Researcher: The target is a DUF1877 family protein from Neisseriaceae: MGMYAEYRAYDDERLAQLKKMNLDDLYDAFEEENEDDSVPVVDVDKMWDALHFILTGVSASEPIEDDLLSIAIVGDKELIKDSEIFTAYIPADVLPKVVAAMEAVDFPAKIAEKPFSLLHKNDIYPSIWEEDDDDELEEIAEELSEHFENLLEFYRECAANQYNVAISIC

The starting design is an antibody Fv: VH: EVHLQQSGPELVKPGASVKMSCKTSGYTFRRLAMHWMKQSHGKSLEWIGGIRLRSGSTTYNQKFKVRATLTVGRSSSTAYMDLRSLTSEDSAVYYCVREGLLFGFALSVWGAGTTVTVSS VL: DIVLTQSPGSLTVSLGQRATISCRASESLTYLKSVLFHWYQQKPGQSPKLLIYRASPDPFGIPARFNGSGSGTDFALTINPVEADDVATYFCQQSLGVPATFGGGTKLEIK

Modelled complex:
Amino acid sequence: MGMYAEYRAYDDERLAQLKKMNLDDLYDAFEEENEDDSVPVVDVDKMWDALHFILTGVSASEPIEDDLLSIAIVGDKELIKDSEIFTAYIPADVLPKVVAAMEAVDFPAKIAEKPFSLLHKNDIYPSIWEEDDDDELEEIAEELSEHFENLLEFYRECAANQYNVAISIC
Amino acid sequence: EVHLQQSGPELVKPGASVKMSCKTSGYTFRRLAMHWMKQSHGKSLEWIGGIRLRSGSTTYNQKFKVRATLTVGRSSSTAYMDLRSLTSEDSAVYYCVREGLLFGFALSVWGAGTTVTVSS
Amino acid sequence: DIVLTQSPGSLTVSLGQRATISCRASESLTYLKSVLFHWYQQKPGQSPKLLIYRASPDPFGIPARFNGSGSGTDFALTINPVEADDVATYFCQQSLGVPATFGGGTKLEIK
Repeated sequence: MGMYAEYRAYDDERLAQLKKMNLDDLYDAFEEENEDDSVPVVDVDKMWDALHFILTGVSASEPIEDDLLSIAIVGDKELIKDSEIFTAYIPADVLPKVVAAMEAVDFPAKIAEKPFSLLHKNDIYPSIWEEDDDDELEEIAEELSEHFENLLEFYRECAANQYNVAISIC
Repeated sequence: EVHLQQSGPELVKPGASVKMSCKTSGYTFRRLAMHWMKQSHGKSLEWIGGIRLRSGSTTYNQKFKVRATLTVGRSSSTAYMDLRSLTSEDSAVYYCVREGLLFGFALSVWGAGTTVTVSS
Repeated sequence: DIVLTQSPGSLTVSLGQRATISCRASESLTYLKSVLFHWYQQKPGQSPKLLIYRASPDPFGIPARFNGSGSGTDFALTINPVEADDVATYFCQQSLGVPATFGGGTKLEIK
């Protein structure tokens, strides 16, 4: 329940097939892939909006065209036109630039600035940022850092293998 | 076909704890979440919290966070809710609800509910 | 918390008539293209059943006479024509905010 972001690796042929699907067929394809673990996937849970804001200074609802850090979270191009959910992709030839941009980020420093009040002020999804308990905020900070590192490692592997990345936030 | 089997009714005294179970059958424990809902007699539903079945990661309604603990037993395909320090206001039917794959994590698979009665 | 105000609290209609149930959210439920709003049907003595997912009908097992509409903060469930099997309580639900919240319910009865 709520909106989860998933990042999936596909070769050019499979990506082209996905682009032709309606939403029901896309859900069926993802279900089959999840059941047999046939596709590399990274899941950043509900943290996609916070990651985008921490990296770019704006909500993921306001993607920044041609910004490599915005692309890292919300993709480069629309996957399914006029979809009822957010779908996007990063072409394989863009991923090396995305990796370089992410590697240049000092994410520990951004987390050390304790961005939670700013996330709250900007209504960042899922609006959990006004937590009174410092231990819970530290757990959220650790979660955010882990997602960034997992996504970066995933993108390194995709770039090395010339995979495209499909993104769904739904 | 996915089926959720919830543990049987509980009759307890104020101050007690109950631990409810929800066993899933059919499709496997994957990246889905199990959610727990409270429904007092004649009232609407309240979301208590959710747990990701593979990772055990939890999210709670702040209203219930102090008294509720969600866990999973992956080898038994069973989700649990431990509800503590019960009062008469906790008398309700408690549902487990699993996300369905076909509808983008919709709450499409409901248990039959566990009735909890707190009486002095 | 996001408040869902459901109206009416109860509704009595004749067989074959149109029933309309409203739900208003305290803030917009559209985020990144998704409409995080749902309808559930709960027949007497049963668990709730998902009826409408993301303001659109569930294509499996749900009769076409159930139709969800609306966006932003204002949503409606229409049942046309109403049948005897539709005697139930209907709940709206949002999944944008934490905690997820439900409307107060609308009890549908046949006269």

How does it sit?

Modeller: Nothing here is measured: structures and binding effects all come from a model. Numbering is sequential along each chain, with H: for heavy, L: for light and no prefix for the target. The target's M1 nestles between the chains, against H:H35, H:W47, H:L107 and L:A100. CDR-L1 covers M3, W48 and F86, while H:R52 forms salt bridges with D43 and D45.

Researcher: The first trial is L:Y31K. The tyrosine contacts M3, W48, D49 and Y125, and hydrogen bonds to D49 and S59. What happens?

Modeller: Computed binding goes up, making this the parent. Lysine keeps M3, W48 and Y125 but loses those hydrogen bonds. L:S95 and L:L96 gain backbone hydrogen bonds with G2 and Y125, so a slimmer side chain may let CDR-L3 settle.

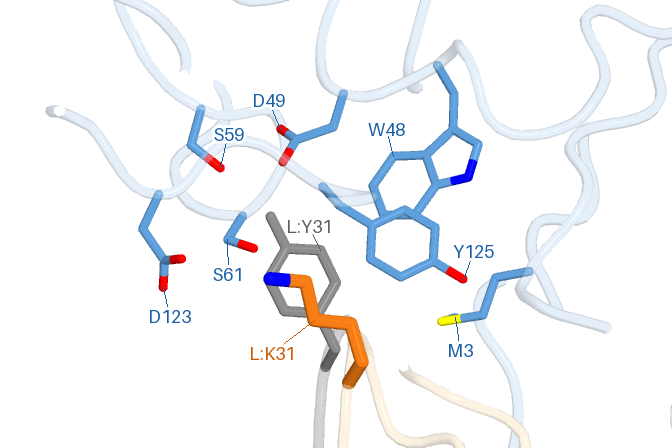
L:Y31K near M3, W48, D49 and Y125, with the old side chain gray, the new one orange and target residues blue. The close-ups each come from a single predicted structure, whose polar contacts are dashed; a bond that most other predictions lack is treated as absent in the text.

Researcher: What about H:L107M, where leucine rests against M1?

Modeller: Predicted affinity is about the same, and the parent stays. Methionine finds no lasting contact, suggesting this touch on M1 contributes little.

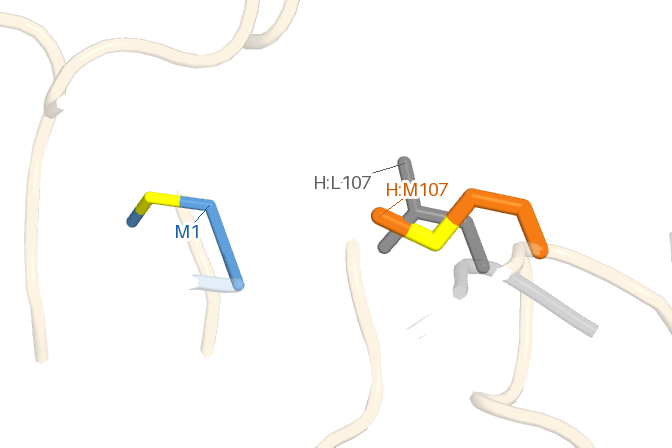
H:L107M beside the target's M1.

Researcher: In H:T28N/L:A100G, the threonine has no steady partner and the alanine meets M1.

Modeller: The pair is expected to enhance affinity and is carried forward. Asparagine grazes E35, glycine just brushes M1, and L:R54 gains a salt bridge with E84. Extra room for M1 may help, though neither mutation is isolated.

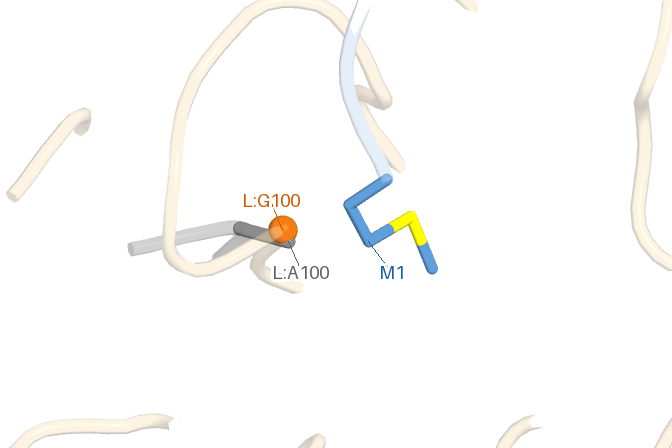
L:A100G beside the target's M1.

Researcher: And L:R54F/L:L96R? The arginine bonds to Y27 and E84; the leucine lies against M3 and Y125.

Modeller: This is predicted to bind more weakly, so it is dropped. Phenylalanine contacts L23, E84 and I85 but cannot form the salt bridge. L:R96 keeps a backbone bond to Y125 without the leucine's packing, and L:S95 loses G2. Any of these losses could matter.

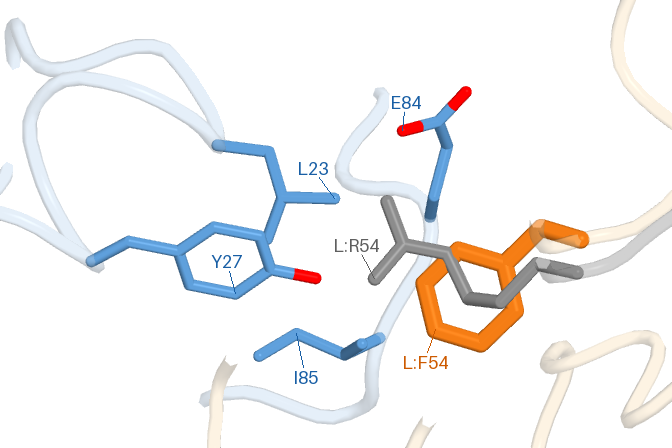
L:R54F with the target's L23, Y27, E84 and I85.

Researcher: H:F105Y/L:K31R changes a phenylalanine on C170 and the lysine on M3, W48 and Y125.

Modeller: Computed binding holds level, as does the parent. Tyrosine still touches C170. Arginine gains a salt bridge with D49 but leaves W48, with no evident net benefit.

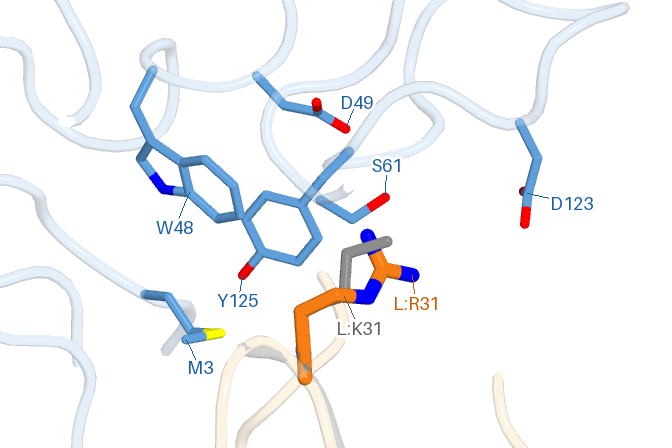
L:K31R with the target's M3, W48, D49 and Y125.

Researcher: How about H:R54Y/L:G97A? The arginine pairs with D37, and the glycine skims M1 and G2.

Modeller: Little change in affinity is predicted, and neither is kept. Tyrosine has no steady partner, and alanine only brushes M1. That salt bridge appears dispensable.

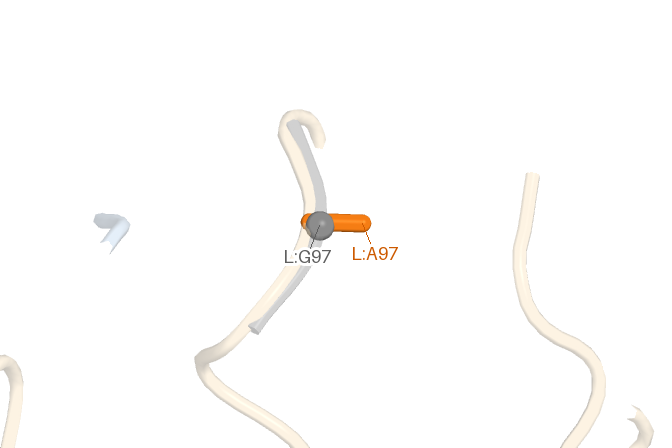
L:G97A, with no target residue near enough to draw.

Researcher: H:R54Y/L:G100M replaces the same arginine on D37, along with the glycine just within reach of M1.

Modeller: Computed binding falls sharply, and the parent stands. Tyrosine again lacks a partner, while methionine presses on M1 and H:L107 loses it. Since H:R54Y was tolerated before, L:G100M is the likelier cause, perhaps by crowding the space M1 occupies.

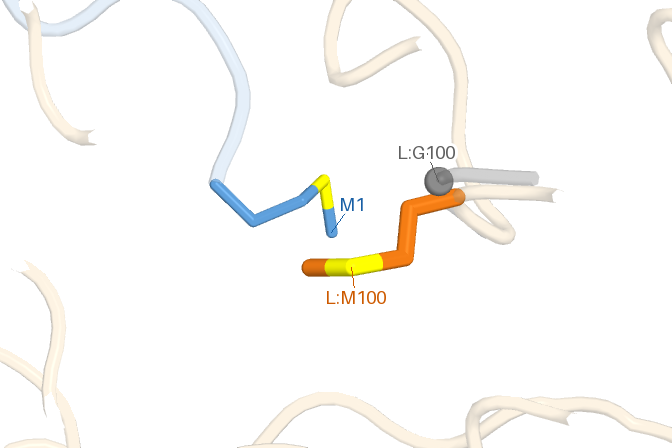
L:G100M next to the target's M1.

Researcher: In L:K31R/L:L36M, both old residues touch M3, and the lysine also meets W48 and Y125.

Modeller: Affinity is expected to stay much the same, so the parent is unchanged. Those contacts persist, and arginine again pairs with D49. Even with W48 retained, the extra bridge seems to add little, possibly because burying charges costs them their contact with water.

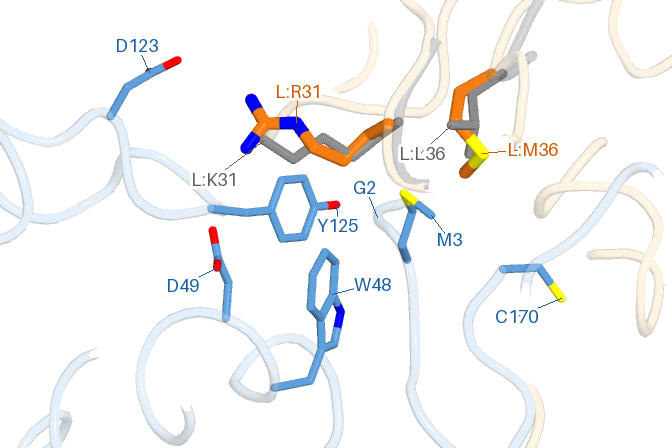
L:K31R and L:L36M around the target's M3, W48, D49 and Y125.

Researcher: What of H:F105R/L:L32M? The phenylalanine touches C170; the leucine sits against W48, S61, F86 and I169.

Modeller: The design is predicted to bind more tightly and becomes the parent. Arginine lies on Y4, forms a salt bridge with E6 and hydrogen bonds to the C170 backbone. Flexible methionine adds M3 and A60, plus a backbone hydrogen bond with F86. Both plausibly suit their sites, one acidic and one largely hydrophobic, but the credit cannot be divided.

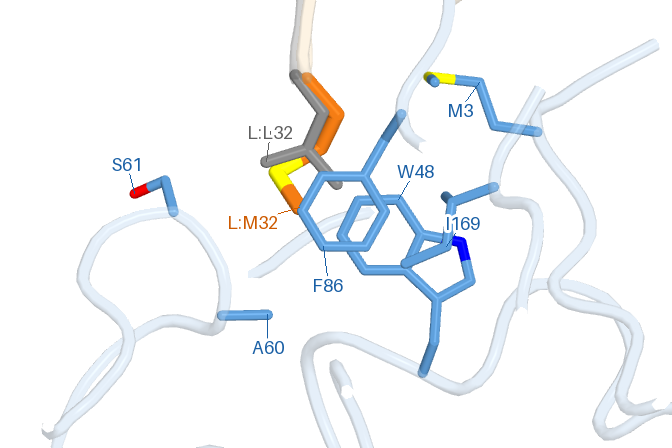
L:L32M among the target's M3, W48, A60, S61, F86 and I169.

Researcher: H:L101Y/L:R54N alters a leucine on F30 and the arginine paired with E84.

Modeller: No real shift in computed binding follows, and the pair is set aside. Tyrosine keeps F30 and hydrogen bonds to E6 and R8, while asparagine gives up E84 and merely grazes Y27. Gain and loss may cancel, or both may be minor.

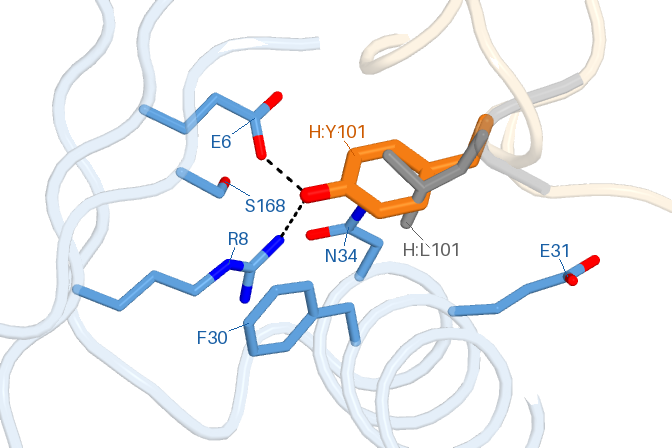
H:L101Y near the target's E6, R8 and F30.

Researcher: And L:S34F? The serine lightly touches M3, E84, I85, F86, I169 and C170.

Modeller: It is expected to reduce affinity greatly and is discarded. The ring contacts M3 and the stretch from S83 to F86, but L:M32 loses M3 and A60. This hemmed-in position probably cannot take bulk without disturbing its neighbours.

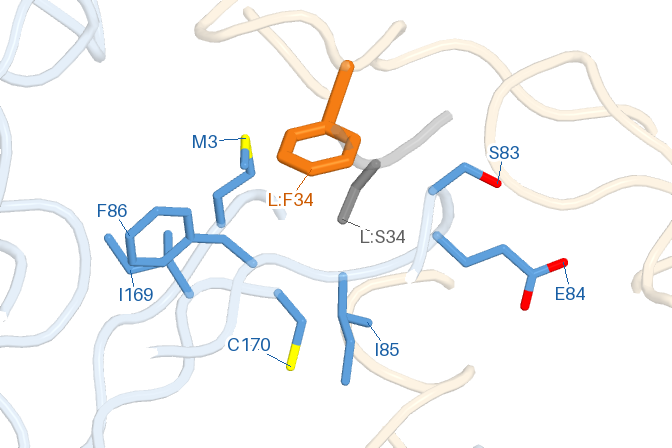
L:S34F among the target's M3, S83, E84, I85 and F86.

Researcher: H:G104F/L:K33M replaces a glycine skimming Y27 and a lysine that pairs with E78 and touches I85.

Modeller: Predicted binding hardly moves, leaving the parent in place. Phenylalanine covers L23, Y27 and I85, and methionine meets F86. The salt bridges to E78 and from H:R105 to E6 disappear, perhaps offsetting the added packing.

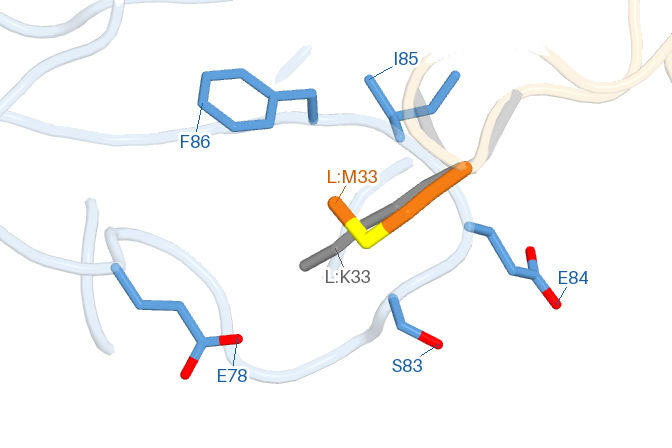
L:K33M with the target's E78, I85 and F86.

Researcher: What about L:K31Y/L:S34L/L:L96I? The lysine and leucine both touch M3 and Y125, the lysine also W48, and the serine sits loosely by M3 and F86.

Modeller: This is predicted to bind much more weakly and is not kept. Tyrosine regains its D49 hydrogen bond, leucine contacts E84, I85 and F86, and isoleucine stops packing against Y125. L:M32 loses M3, I169 and its backbone bond with F86. Crowding at L:34 fits again, but this also undoes L:Y31K, so no single mutation can be blamed.

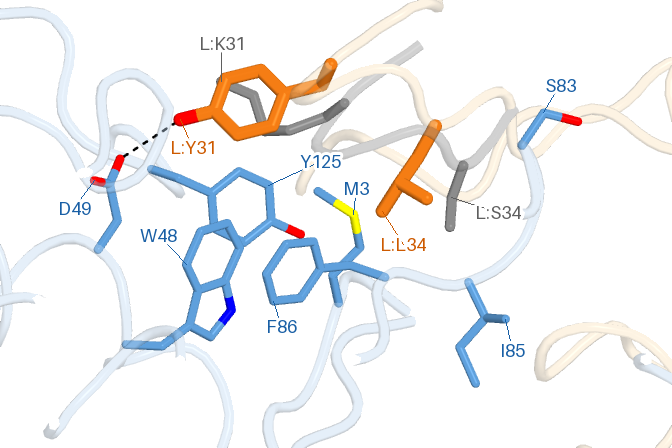
L:K31Y and L:S34L near the target's M3, W48, D49, I85 and F86.

Researcher: In H:S57R/H:L101I/L:P57K, the serine and proline have no steady partners, and the leucine rests on F30.

Modeller: Computed binding rises, giving a new parent. Arginine forms salt bridges with E143 and E146, lysine forms one with E84, and isoleucine contacts Y27 instead of F30. Positive charges at previously idle positions plausibly complement this acidic surface, though the mutations are only seen together.

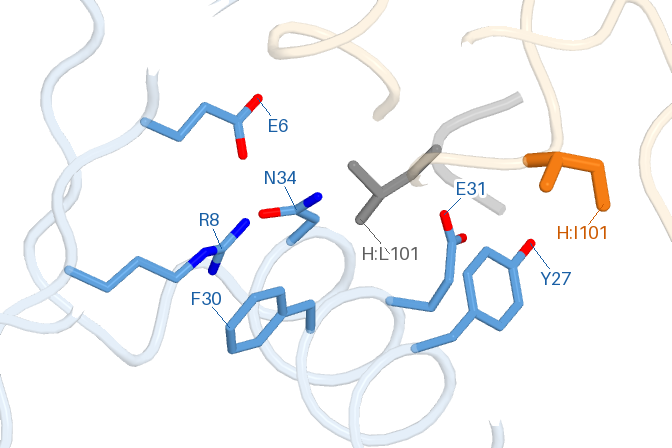
H:L101I near the target's Y27 and F30.

Researcher: And H:L102I/L:L36K, where the leucines touch Y27 and M3 respectively?

Modeller: The pair is expected to reduce affinity, so the parent is retained. Both contacts survive, but H:R31 loses its bridge to D37, H:R57 its bridge to E146, and L:R54 its contact with I85. A charge against nonpolar M3 may be unfavorable; the local contacts do not settle the cause.

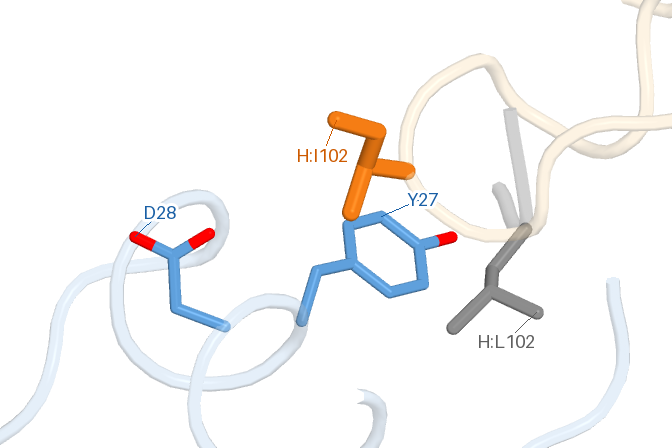
H:L102I by the target's Y27 and D28, with the old binder overlaid on the new pose.

Researcher: Which design is best overall?

Modeller: The one carrying H:T28N/H:S57R/H:L101I/H:F105R and L:Y31K/L:L32M/L:P57K/L:A100G: VH: EVHLQQSGPELVKPGASVKMSCKTSGYNFRRLAMHWMKQSHGKSLEWIGGIRLRSGRTTYNQKFKVRATLTVGRSSSTAYMDLRSLTSEDSAVYYCVREGILFGRALSVWGAGTTVTVSS VL: DIVLTQSPGSLTVSLGQRATISCRASESLTKMKSVLFHWYQQKPGQSPKLLIYRASKDPFGIPARFNGSGSGTDFALTINPVEADDVATYFCQQSLGVPGTFGGGTKLEIK

It is predicted to bind far more tightly than the start, and its modelled interface is confident.

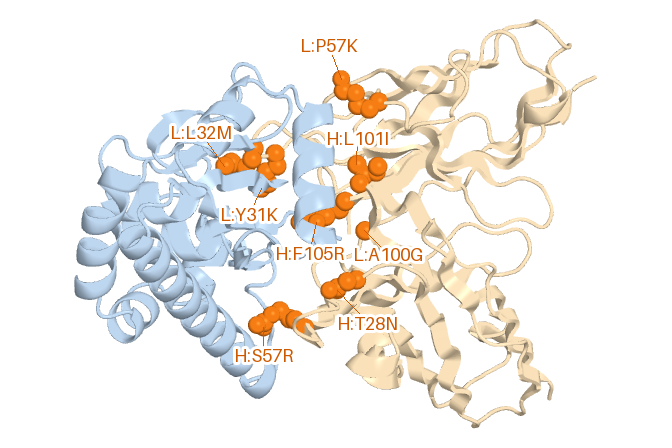
The final complex, with the target pale blue, the binder pale orange and side chains changed from the start as orange spheres.

Researcher: What does this target want from a binder?

Modeller: The predictions favor a nonpolar core flanked by positive charges. Long, flexible side chains suit CDR-L1: lysine or arginine at L:31 along M3 and Y125, and methionine at L:32 against W48 and F86. Leucines at L:36 and L:96 cover M3, while H:I101, H:L102 and H:F103 pack against Y27, the phenylalanine also reaching L23, F30 and I85.

Around these, favored designs put H:R52 on D43 and D45, H:R105 on E6, H:R57 on E143 and E146, and L:R54 and L:K57 on E84. Several of these residues arrive in combinations, so their individual worth is uncertain, and bridges to D37 or D49 seem optional. The predictions argue most strongly against bulk at L:34 and, less directly, at L:100, where serine and glycine appear to leave the room the target needs.